# Fitting a nanobody to an Rpn family nuclease

A protein surface that mixes oily aromatic rings with charged and polar groups poses a chemical problem. Covering the rings is favorable, but pulling water away from their polar neighbors costs energy unless the binder offers new partners. Our target presents such a surface. It is an Rpn family recombination-promoting nuclease/putative transposase from Bacillota, possibly just one domain of it.

Target sequence: MKIQNPHDKFFKETFGNVEVTKDFLNNYLPQNIMNVIDMNTLEPQKDSFINEELQEGFSDMLFKVNINKKEGYIYFVFEHKSYTSIDIAFQLLKYMIEIWESKIKKEKTDKLPMIIPLVIYHGKGS

The binder is a 114-residue nanobody whose starting design has no reliably modeled position on the target.

Starting sequence: QVQLQESGGGLVQAGGSLRLSCAASGSTGKIPLMGWYRQAPGKQREFVAISGSRAPNYAGSVKGRFTISRDNAKNTVYLQMNSLEPEDTAVYYCNVLVAGYLYWGQGTQVTVSA

This is the structural model for those sequences.
């Protein structure tokens, strides 16, 4: 029996509860961003963009949400291992491109929805 | 950086109660999420309870028996555990999410004897 990665399980159990995610966002995002997000439309998506080779270091969750009355997304990434900031920025850009590519293909649109990326790091205090 | 200190664990008979505490130090900002997880021997760490600015959330196995609360002035989260069962035996870990970082405590042992 394969034991699920405990960091991935923590992340998905915590933020898979939509009310927990709303609470986190209300406390973390700047007010000018919060003013344009309709939190009542926040909806978890099944999609995952982290490939098998990266799953040891990352977990992700995608949420659909209306931003300025248009379809947008919040993309959570949880980094299990300490990477340099350059590594995480490159990986995040790659995933955002994959999200856009997926939506263009599925919806046959030439418009790119807004994606708000959020990274949660493993803290070194324990 | 943030340090977490758990306390309140111990040995208790089935049906008994314990109250766990976890104090966060080093942070001077808001702590939007504080929670409790547990790990029984040979098992994966599992969710117990989480507290934010909204109503708390509980694992189904502890709902009605456990109550999470927090004292924001002391940056401390509590877990009141009532009607304890032997299956609640585990190391209990607190965690906090601060400024995009997730921190874990070192854990406190709770042992519930039949």
């Amino acid at each position: 029996m394969k034991i699920q990665n405990p960091h991935d399980k923590f992340f998905k159990e915590t933020f898979g509860n939509v009310e927990v995610t709303k609470d986190f966002l209300n406390n973390y995002l700047p007010q000018n961003i919060m003013n344009v997000i309709d939190m009542n439309t926040l909806e978890p998506q099944k999609d995952s963009f982290i490939n098998e080779e990266l799953q040891e270091g990352f977990s992700d969750m995608l949420f659909k949400v209306n931003i300025n009355k248009k379809e947008g997304y919040i993309y959570f990434v949880f980094e299990h291992k300490s990477y340099t900031s350059i590594d995480i920025a490159f990986q995040l850009l790659k995933y955002m491109i994959e999200i856009w590519e997926s939506k263009i293909k599925k919806e046959k649109t030439d418009k790119l929805p807004m994606i708000i990326p959020l990274v949660i790091y493993h803290g070194k205090g324990s | 950086q943030v340090q977490l200190q758990e306390s309140g664990g111990g040995l208790v008979q089935a049906g008994g109660s314990l109250r766990l505490s976890c104090a966060a130090s080093g942070s001077t900002g808001k702590i939007p999420l504080m929670g409790w997880y547990r790990q029984a021997p040979g098992k994966q760490r599992e969710f117990v309870a989480i507290s934010g600015s909204r109503a708390p959330n509980y694992a189904g196995s502890v709902k009605g028996r456990f109550t999470i609360s927090r004292d924001n002035a002391k940056n401390t989260v509590y877990l009141q555990m009532n009607s304890l069962e032997p299956e609640d035996t585990a190391v209990y870990y607190c965690n906090v999410l601060v400024a995009g970082y997730l921190y874990w405590g070192q854990g406190t042992q709770v042992t519930v004897s039949a």

All structures and binding effects here are computed, and none has been tested experimentally. Numbering runs sequentially along each chain and follows no antibody scheme. Edits are always to the binder, mainly in its recognition loops, CDR1 to CDR3. Each variant is compared with the baseline, the best design so far.

## 1. Does binding rise after P32→V and Y103→D?

No, it is predicted to fall. Valine loosens the backbone constraint of a CDR1 proline, while aspartate replaces a CDR3 ring with negative charge. Neither design settles into a trustworthy pose, so contacts cannot explain the drop. The starting design remains the baseline.

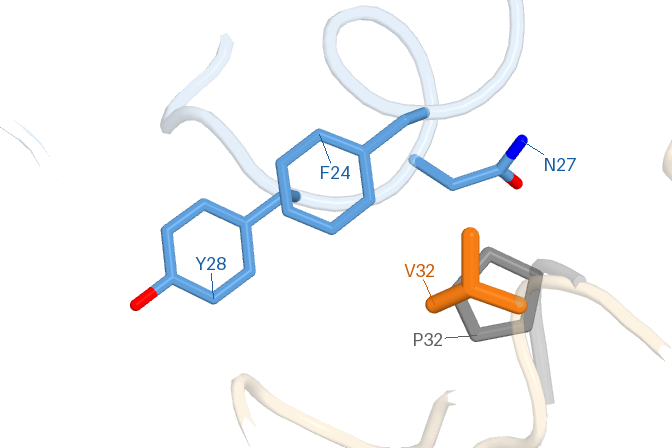
P32→V near target F24, N27 and Y28, with the old side chain gray, the new one orange and target residues blue, as in all close-ups. Only one of the repeated predictions is pictured each time, with dashes for its possible hydrogen bonds; the discussion ignores those that don't recur across predictions.

## 2. Do K30→D and L97→H disrupt association with the target?

Yes, association is predicted to suffer. The edits reverse a charge in CDR1 and put a polar ring in place of a greasy CDR3 side chain. With the pose still uncertain, neither can be singled out, and both are dropped.

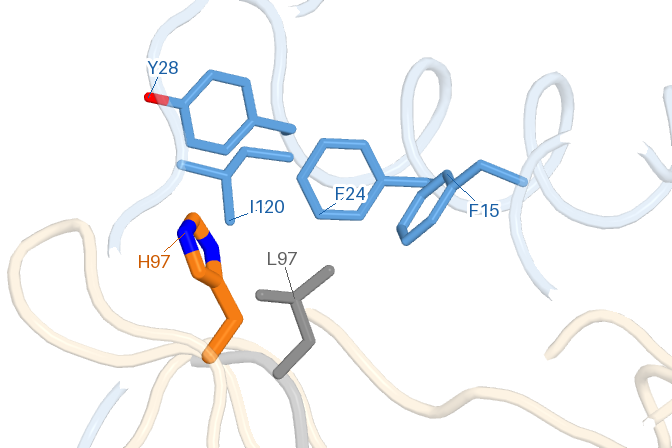
L97→H near target F15, F24, Y28 and I120.

## 3. What is the expected outcome of G52→D and Y101→Q?

Probably diminished binding. CDR2 exchanges a flexible glycine for an acid, and CDR3 exchanges an aromatic ring for an amide. No dependable interface emerges to show which matters, and the baseline stays.

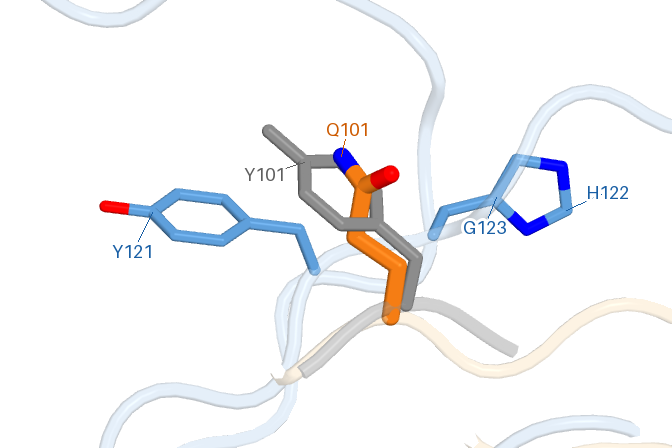
Y101→Q near target Y121, H122 and G123.

## 4. How would you sum up the effect of L33→I and N57→A?

Reduced binding, as modeled. Isoleucine keeps CDR1 oily but branches closer to the backbone, while alanine removes a hydrogen-bonding group from CDR2. The binder's placement remains unresolved, and neither edit is kept.

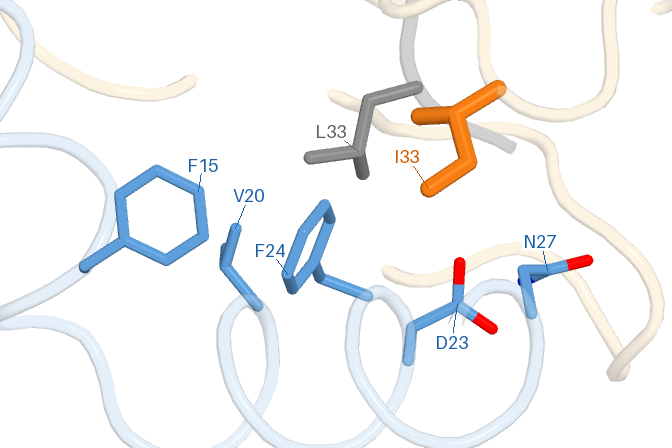
L33→I near target F15, V20, D23, F24 and N27.

## 5. How is binding affected by Y101→K, L102→Q and Y103→R?

Negatively, the prediction says. A hydrophobic, aromatic stretch of CDR3 becomes polar and positively charged. That might make it harder to bury, but without a credible pose this is only a guess. The original stretch stays.

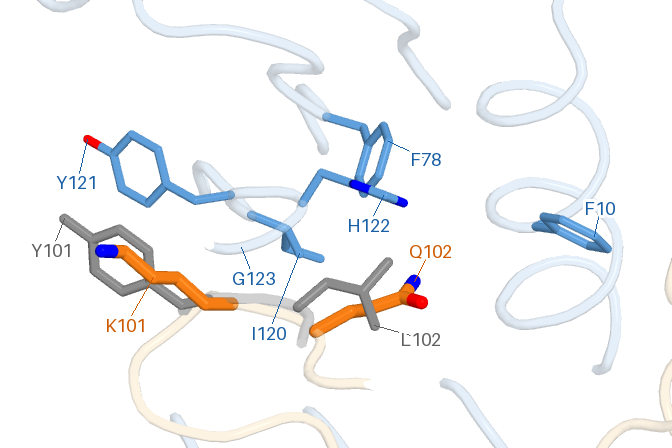
L102→Q and Y101→K near target F10, F78 and I120 through G123.

## 6. With S53→K, R54→K and Y101→E, is binding tightened or loosened?

Loosened, by the look of the model. CDR2 gains adjacent lysines and CDR3 gains an acid. Such charges can form salt bridges, but no reliable complex shows them finding partners. The variant is set aside.

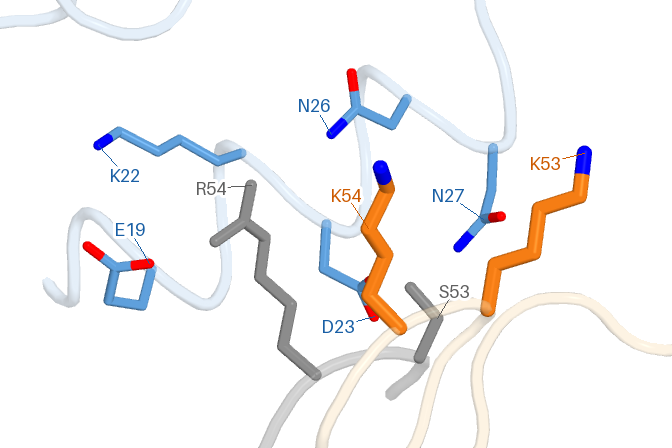
R54→K and S53→K near target E19, K22, D23, N26 and N27.

## 7. Does binding rise after L33→V and N57→L?

No, it is expected to fall. The CDR1 side chain shrinks, and an amide in CDR2 becomes a hydrocarbon of similar size. Contacts again offer no explanation because the pose is undetermined, and the baseline holds.

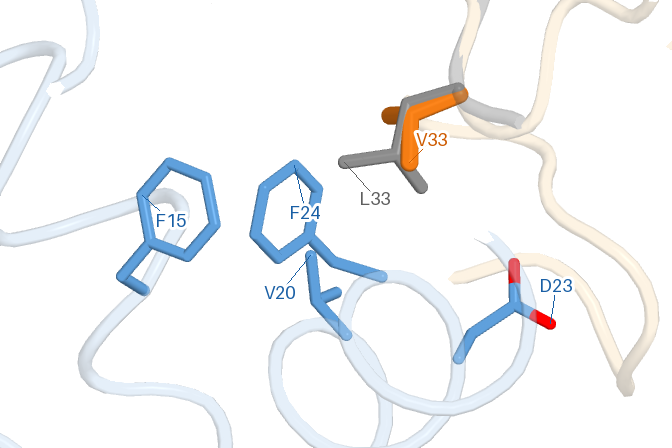
L33→V near target F15, V20, D23 and F24.

## 8. Do Y101→L and L102→T disrupt association?

Yes, the modeled association weakens. Both CDR3 side chains get smaller, one losing its ring and the other gaining a hydroxyl. There is still no firm interface to inspect, and both edits are discarded.

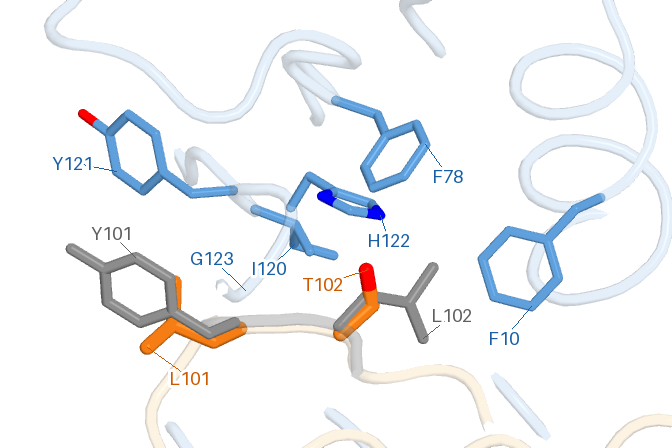
L102→T and Y101→L near target F10, F78 and I120 through G123.

## 9. What is the expected outcome of R54→N and L97→D?

Probably weaker binding. CDR2 loses a long positive side chain, and CDR3 takes on a negative one. Aspartate is costly to bury, though the uncertain structure cannot tell us whether that happens here. Neither edit goes forward.

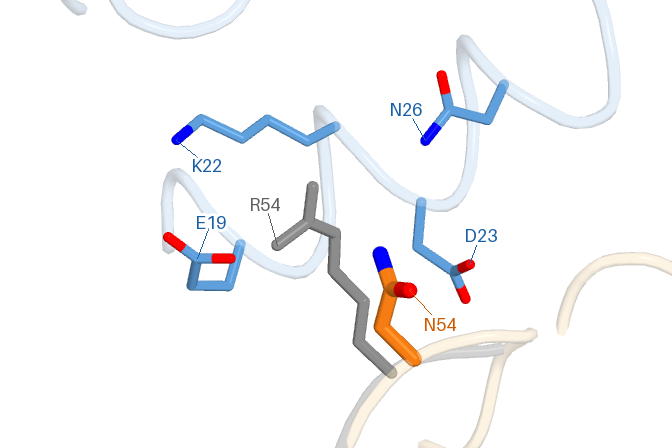
R54→N near target E19, K22, D23 and N26.

## 10. What do N95→L, L102→N and Y103→L mean for binding?

Reduced binding is predicted. Within CDR3, an amide and a leucine effectively trade places, and a tyrosine ring disappears. The reshuffle yields no convincing pose, so the starting design is still the baseline.

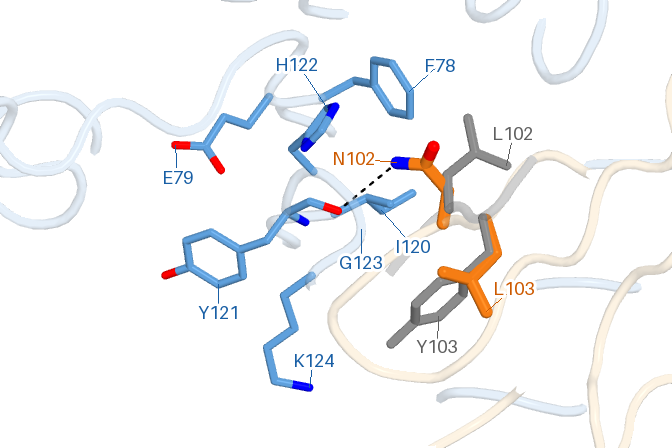
L102→N and Y103→L near target F78, E79 and I120 through K124.

## 11. How is binding affected by P32→S, R54→Y and G100→N?

Positively, and by a large predicted margin. Where no contacts could be trusted before, a defined interface appears. In CDR1, S32 rests against target N27. In CDR2, Y54 lies against target D23, hydrogen bonds to it through its own backbone, and also bonds to target N26.

In CDR3, N100 touches and hydrogen bonds to target Y28, bonds to the backbone of target V119, and pairs backbone to backbone with target Y121. Its amide offers a donor and an acceptor that glycine lacks, plausibly helping link a target helix and strand. The edits arrive together, so they share the credit, and all enter the baseline.

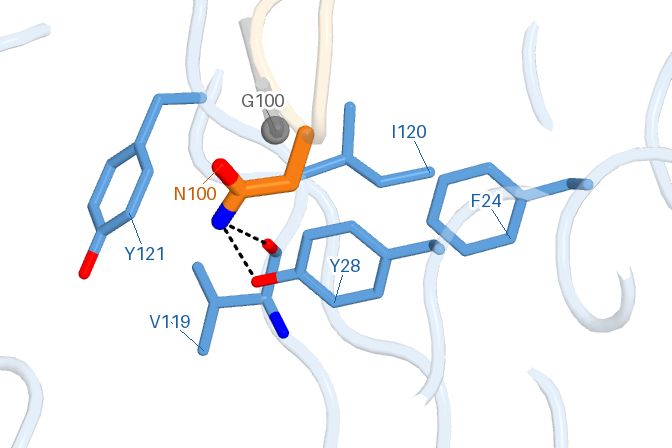
G100→N near target F24, Y28, V119, I120 and Y121.

## 12. With G52→R and Y103→F, is binding tightened or loosened?

Loosened, according to the model. Binder G52 only grazes target D23, whereas arginine forms salt bridges with target E19 and D23. F103 keeps the tyrosine's contact with target G123 and adds K124, and the binder's framework gains contacts with target K9, F10 and T14.

However, binder K30 loses its hydrogen bond to target N27, and the backbones of S53 and Y54 lose theirs to target D23. The bulky arginine may displace CDR2, giving up more than its charge earns. Both edits are dropped.

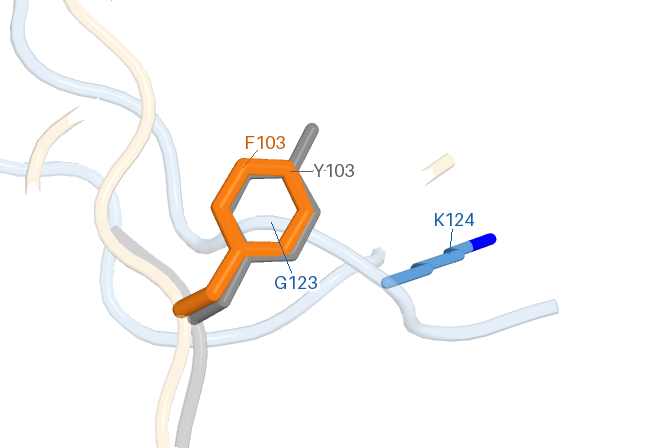
Y103→F near target G123 and K124.

## 13. Does binding rise after S32→Y and A99→Q?

No, the prediction is a fall. Y32 keeps the serine's contact with target N27 and adds a hydrogen bond to that residue's backbone. But A99 sits snugly against target Y28, while the longer glutamine merely brushes F24 and Y28. Binder L33 also loses contact with target D23, as does Y54's backbone hydrogen bond. The larger side chains may fit this helix less well, and the baseline is unchanged.

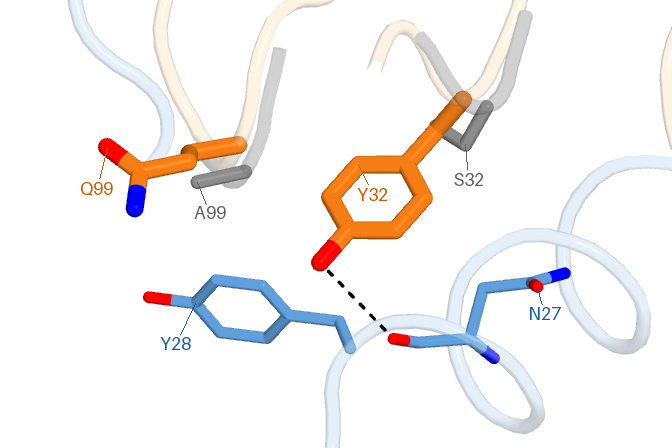
S32→Y and A99→Q near target N27 and Y28.

## 14. Do S53→F and N95→Y disrupt association?

No, predicted association is greatly strengthened. At the base of CDR3, N95 hardly reaches target F10, while tyrosine settles against it, a natural pairing of aromatic rings. In CDR2, F53 gives up the serine's side-chain hydrogen bonds to target D23 and N27, but leans on N27 and keeps the backbone bond to D23.

In the framework, Y37 switches its hydrogen bond from target T14 to E13, and R45 gains a backbone hydrogen bond to target K9. Binder S32 and L33 lose contact with target N27 and D23, respectively. Better coverage of F10 may outweigh these losses, though neither edit is tested alone. Both join the baseline.

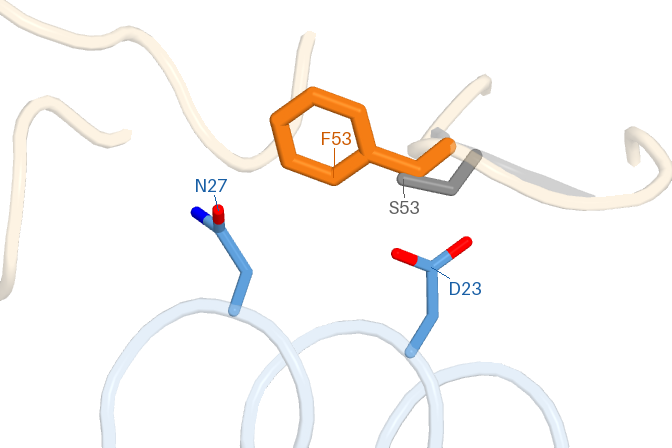
S53→F near target D23 and N27.

## 15. What is the expected outcome of F53→S and P56→K?

Probably improved binding. The restored serine hydrogen bonds to target N27, where phenylalanine only made contact, and the backbone bond to D23 persists. Neither proline nor lysine at binder position 56 touches the target steadily.

Nearby, Y54 gains a hydrogen bond to the backbone of target D23, while A55 meets target E19 and bonds to D23 through its own backbone. Binder Y103 loses contact with target K124. Removing proline may let CDR2 settle closer, but that cannot be separated from the serine's effect. This becomes the baseline, with Y95 retained.

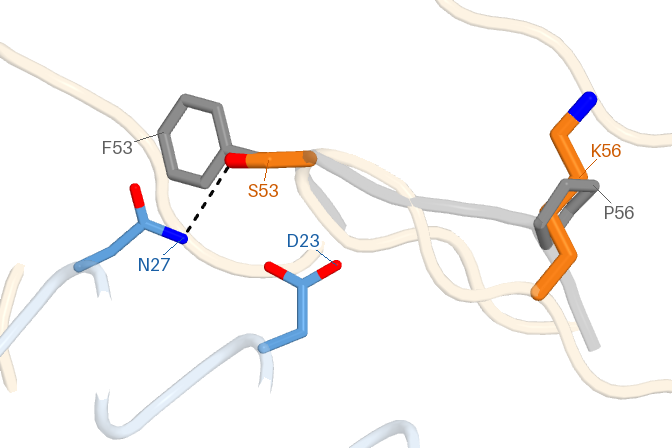
F53→S and P56→K near target D23 and N27.

## 16. How would you sum up the effect of L33→F, Y54→N and Y101→Q?

Reduced binding, by prediction. Binder L33 nestles among target F15, V20 and F24, whereas phenylalanine reaches T14 but loses F24. N54 keeps only its backbone hydrogen bond to target D23, giving up the tyrosine's other contacts with D23 and N26. Q101 still meets target Y121 but no longer G123.

Binder N57 also leaves target N17, although Y103 regains target K124. Thinner contact in several loops probably explains the decline, and none of the edits is kept.

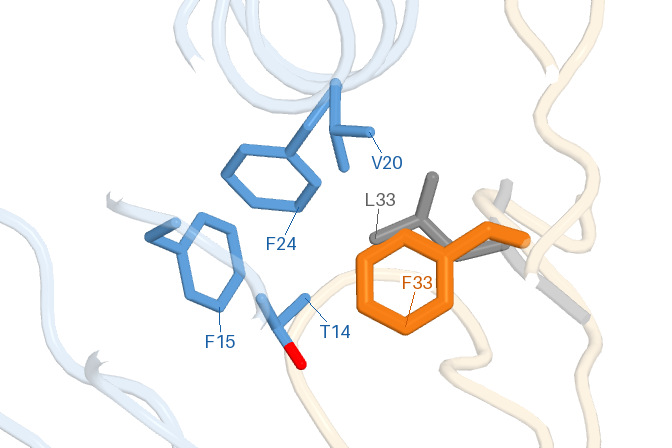
L33→F near target T14, F15, V20 and F24.

## 17. How is binding affected by K30→Y and L102→D?

Negatively, with a steep predicted loss. In the baseline, K30 touches and hydrogen bonds to target N27. L102 lies against target F10 and F78 while its backbone pairs with target Y121 and G123. The variant has no reliable pose at all. Placing a charged aspartate among those rings is a plausible cause, but losing the lysine could also contribute. The baseline stands.

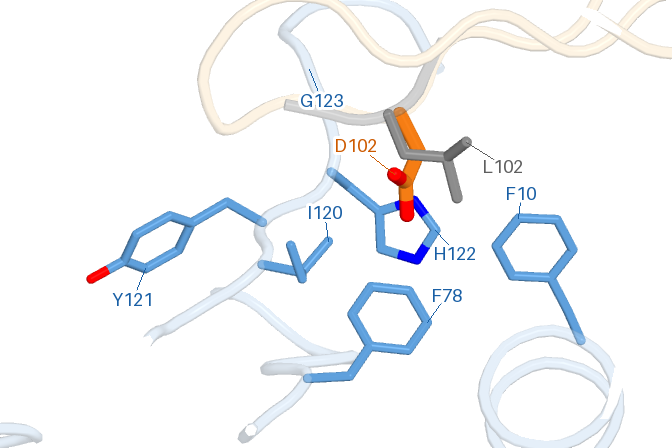
L102→D, with the variant laid onto the earlier design's pose, near target F10, F78 and I120 through G123.

## 18. With S53→R, Y95→W and L102→H, is binding tightened or loosened?

Seemingly neither, as the prediction is about level. R53 keeps the backbone bond to target D23 but trades serine's hydrogen bond with N27 for simple contact. W95 extends from target F10 to T14 and F15. H102 leaves target F10 and F78 for I120 and H122, hydrogen bonds to the backbone of target E79, and preserves the pairing with Y121 and G123.

Binder F47 and L97 gain contacts with target E13 and F15, respectively. Y37 shifts its hydrogen bond back to target T14, and R45 loses its bond to target K9. Gains and losses appear to cancel, so the baseline stays.

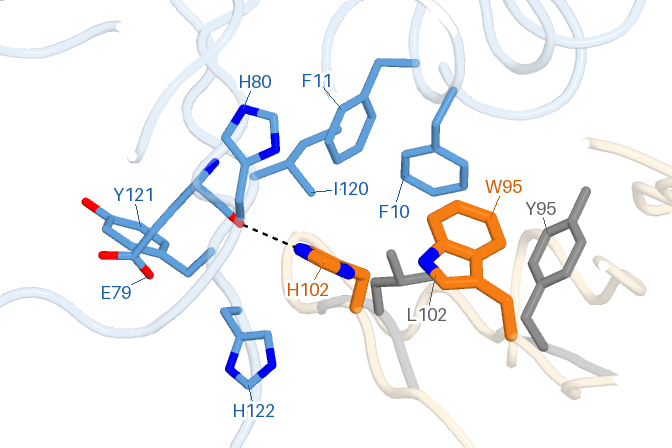
L102→H and Y95→W near target F10, F11, E79, H80, I120, Y121 and H122.

## What this target wants from a binder

The best design is variant 15, which carries P32→S, R54→Y, P56→K, N95→Y and G100→N. It has a confidently modeled interface and far better predicted binding than the start.

Final sequence: QVQLQESGGGLVQAGGSLRLSCAASGSTGKISLMGWYRQAPGKQREFVAISGSYAKNYAGSVKGRFTISRDNAKNTVYLQMNSLEPEDTAVYYCYVLVANYLYWGQGTQVTVSA

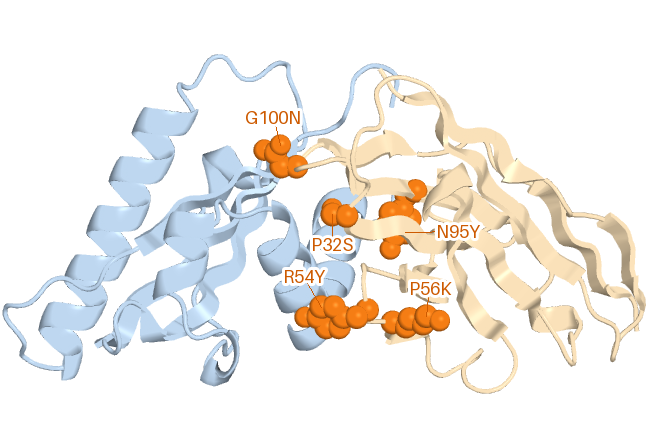
The whole final complex, with the target pale blue, the binder pale orange and side chains that differ from the start as orange spheres.

The predictions favor hydrophobic cover for the target's oily residues. Binder Y37, Y95, L102 and W104 gather around target F10, L33 fits against F15, V20 and F24, and L97 spans F24 and I120. Position 95 appears to suit a large aromatic ring, while leucine remains the best-supported choice at 33 and 97.

They also favor hydrogen bonds along the polar helix face and the exposed strand. The backbone of binder residues 53 to 55 engages target D23, Y54 reaches target N26, and K30 and S53 bond to target N27. In CDR3, small A99 and the amide of N100 meet target Y28, while the backbones of N100 and L102 pair with target Y121, and L102 with G123 too. Tyrosines at 101 and 103 flank that pairing.

The edits to be wary of are added bulk at binder positions 52 and 99, loss of K30 or the tyrosines at 54, 101 and 103, and an acid at 102, although histidine there can be accommodated. Each was tried alongside other edits, so these cautions are inferences. Even new salt bridges may not improve predicted binding when they come at the expense of the backbone hydrogen bonds to target D23.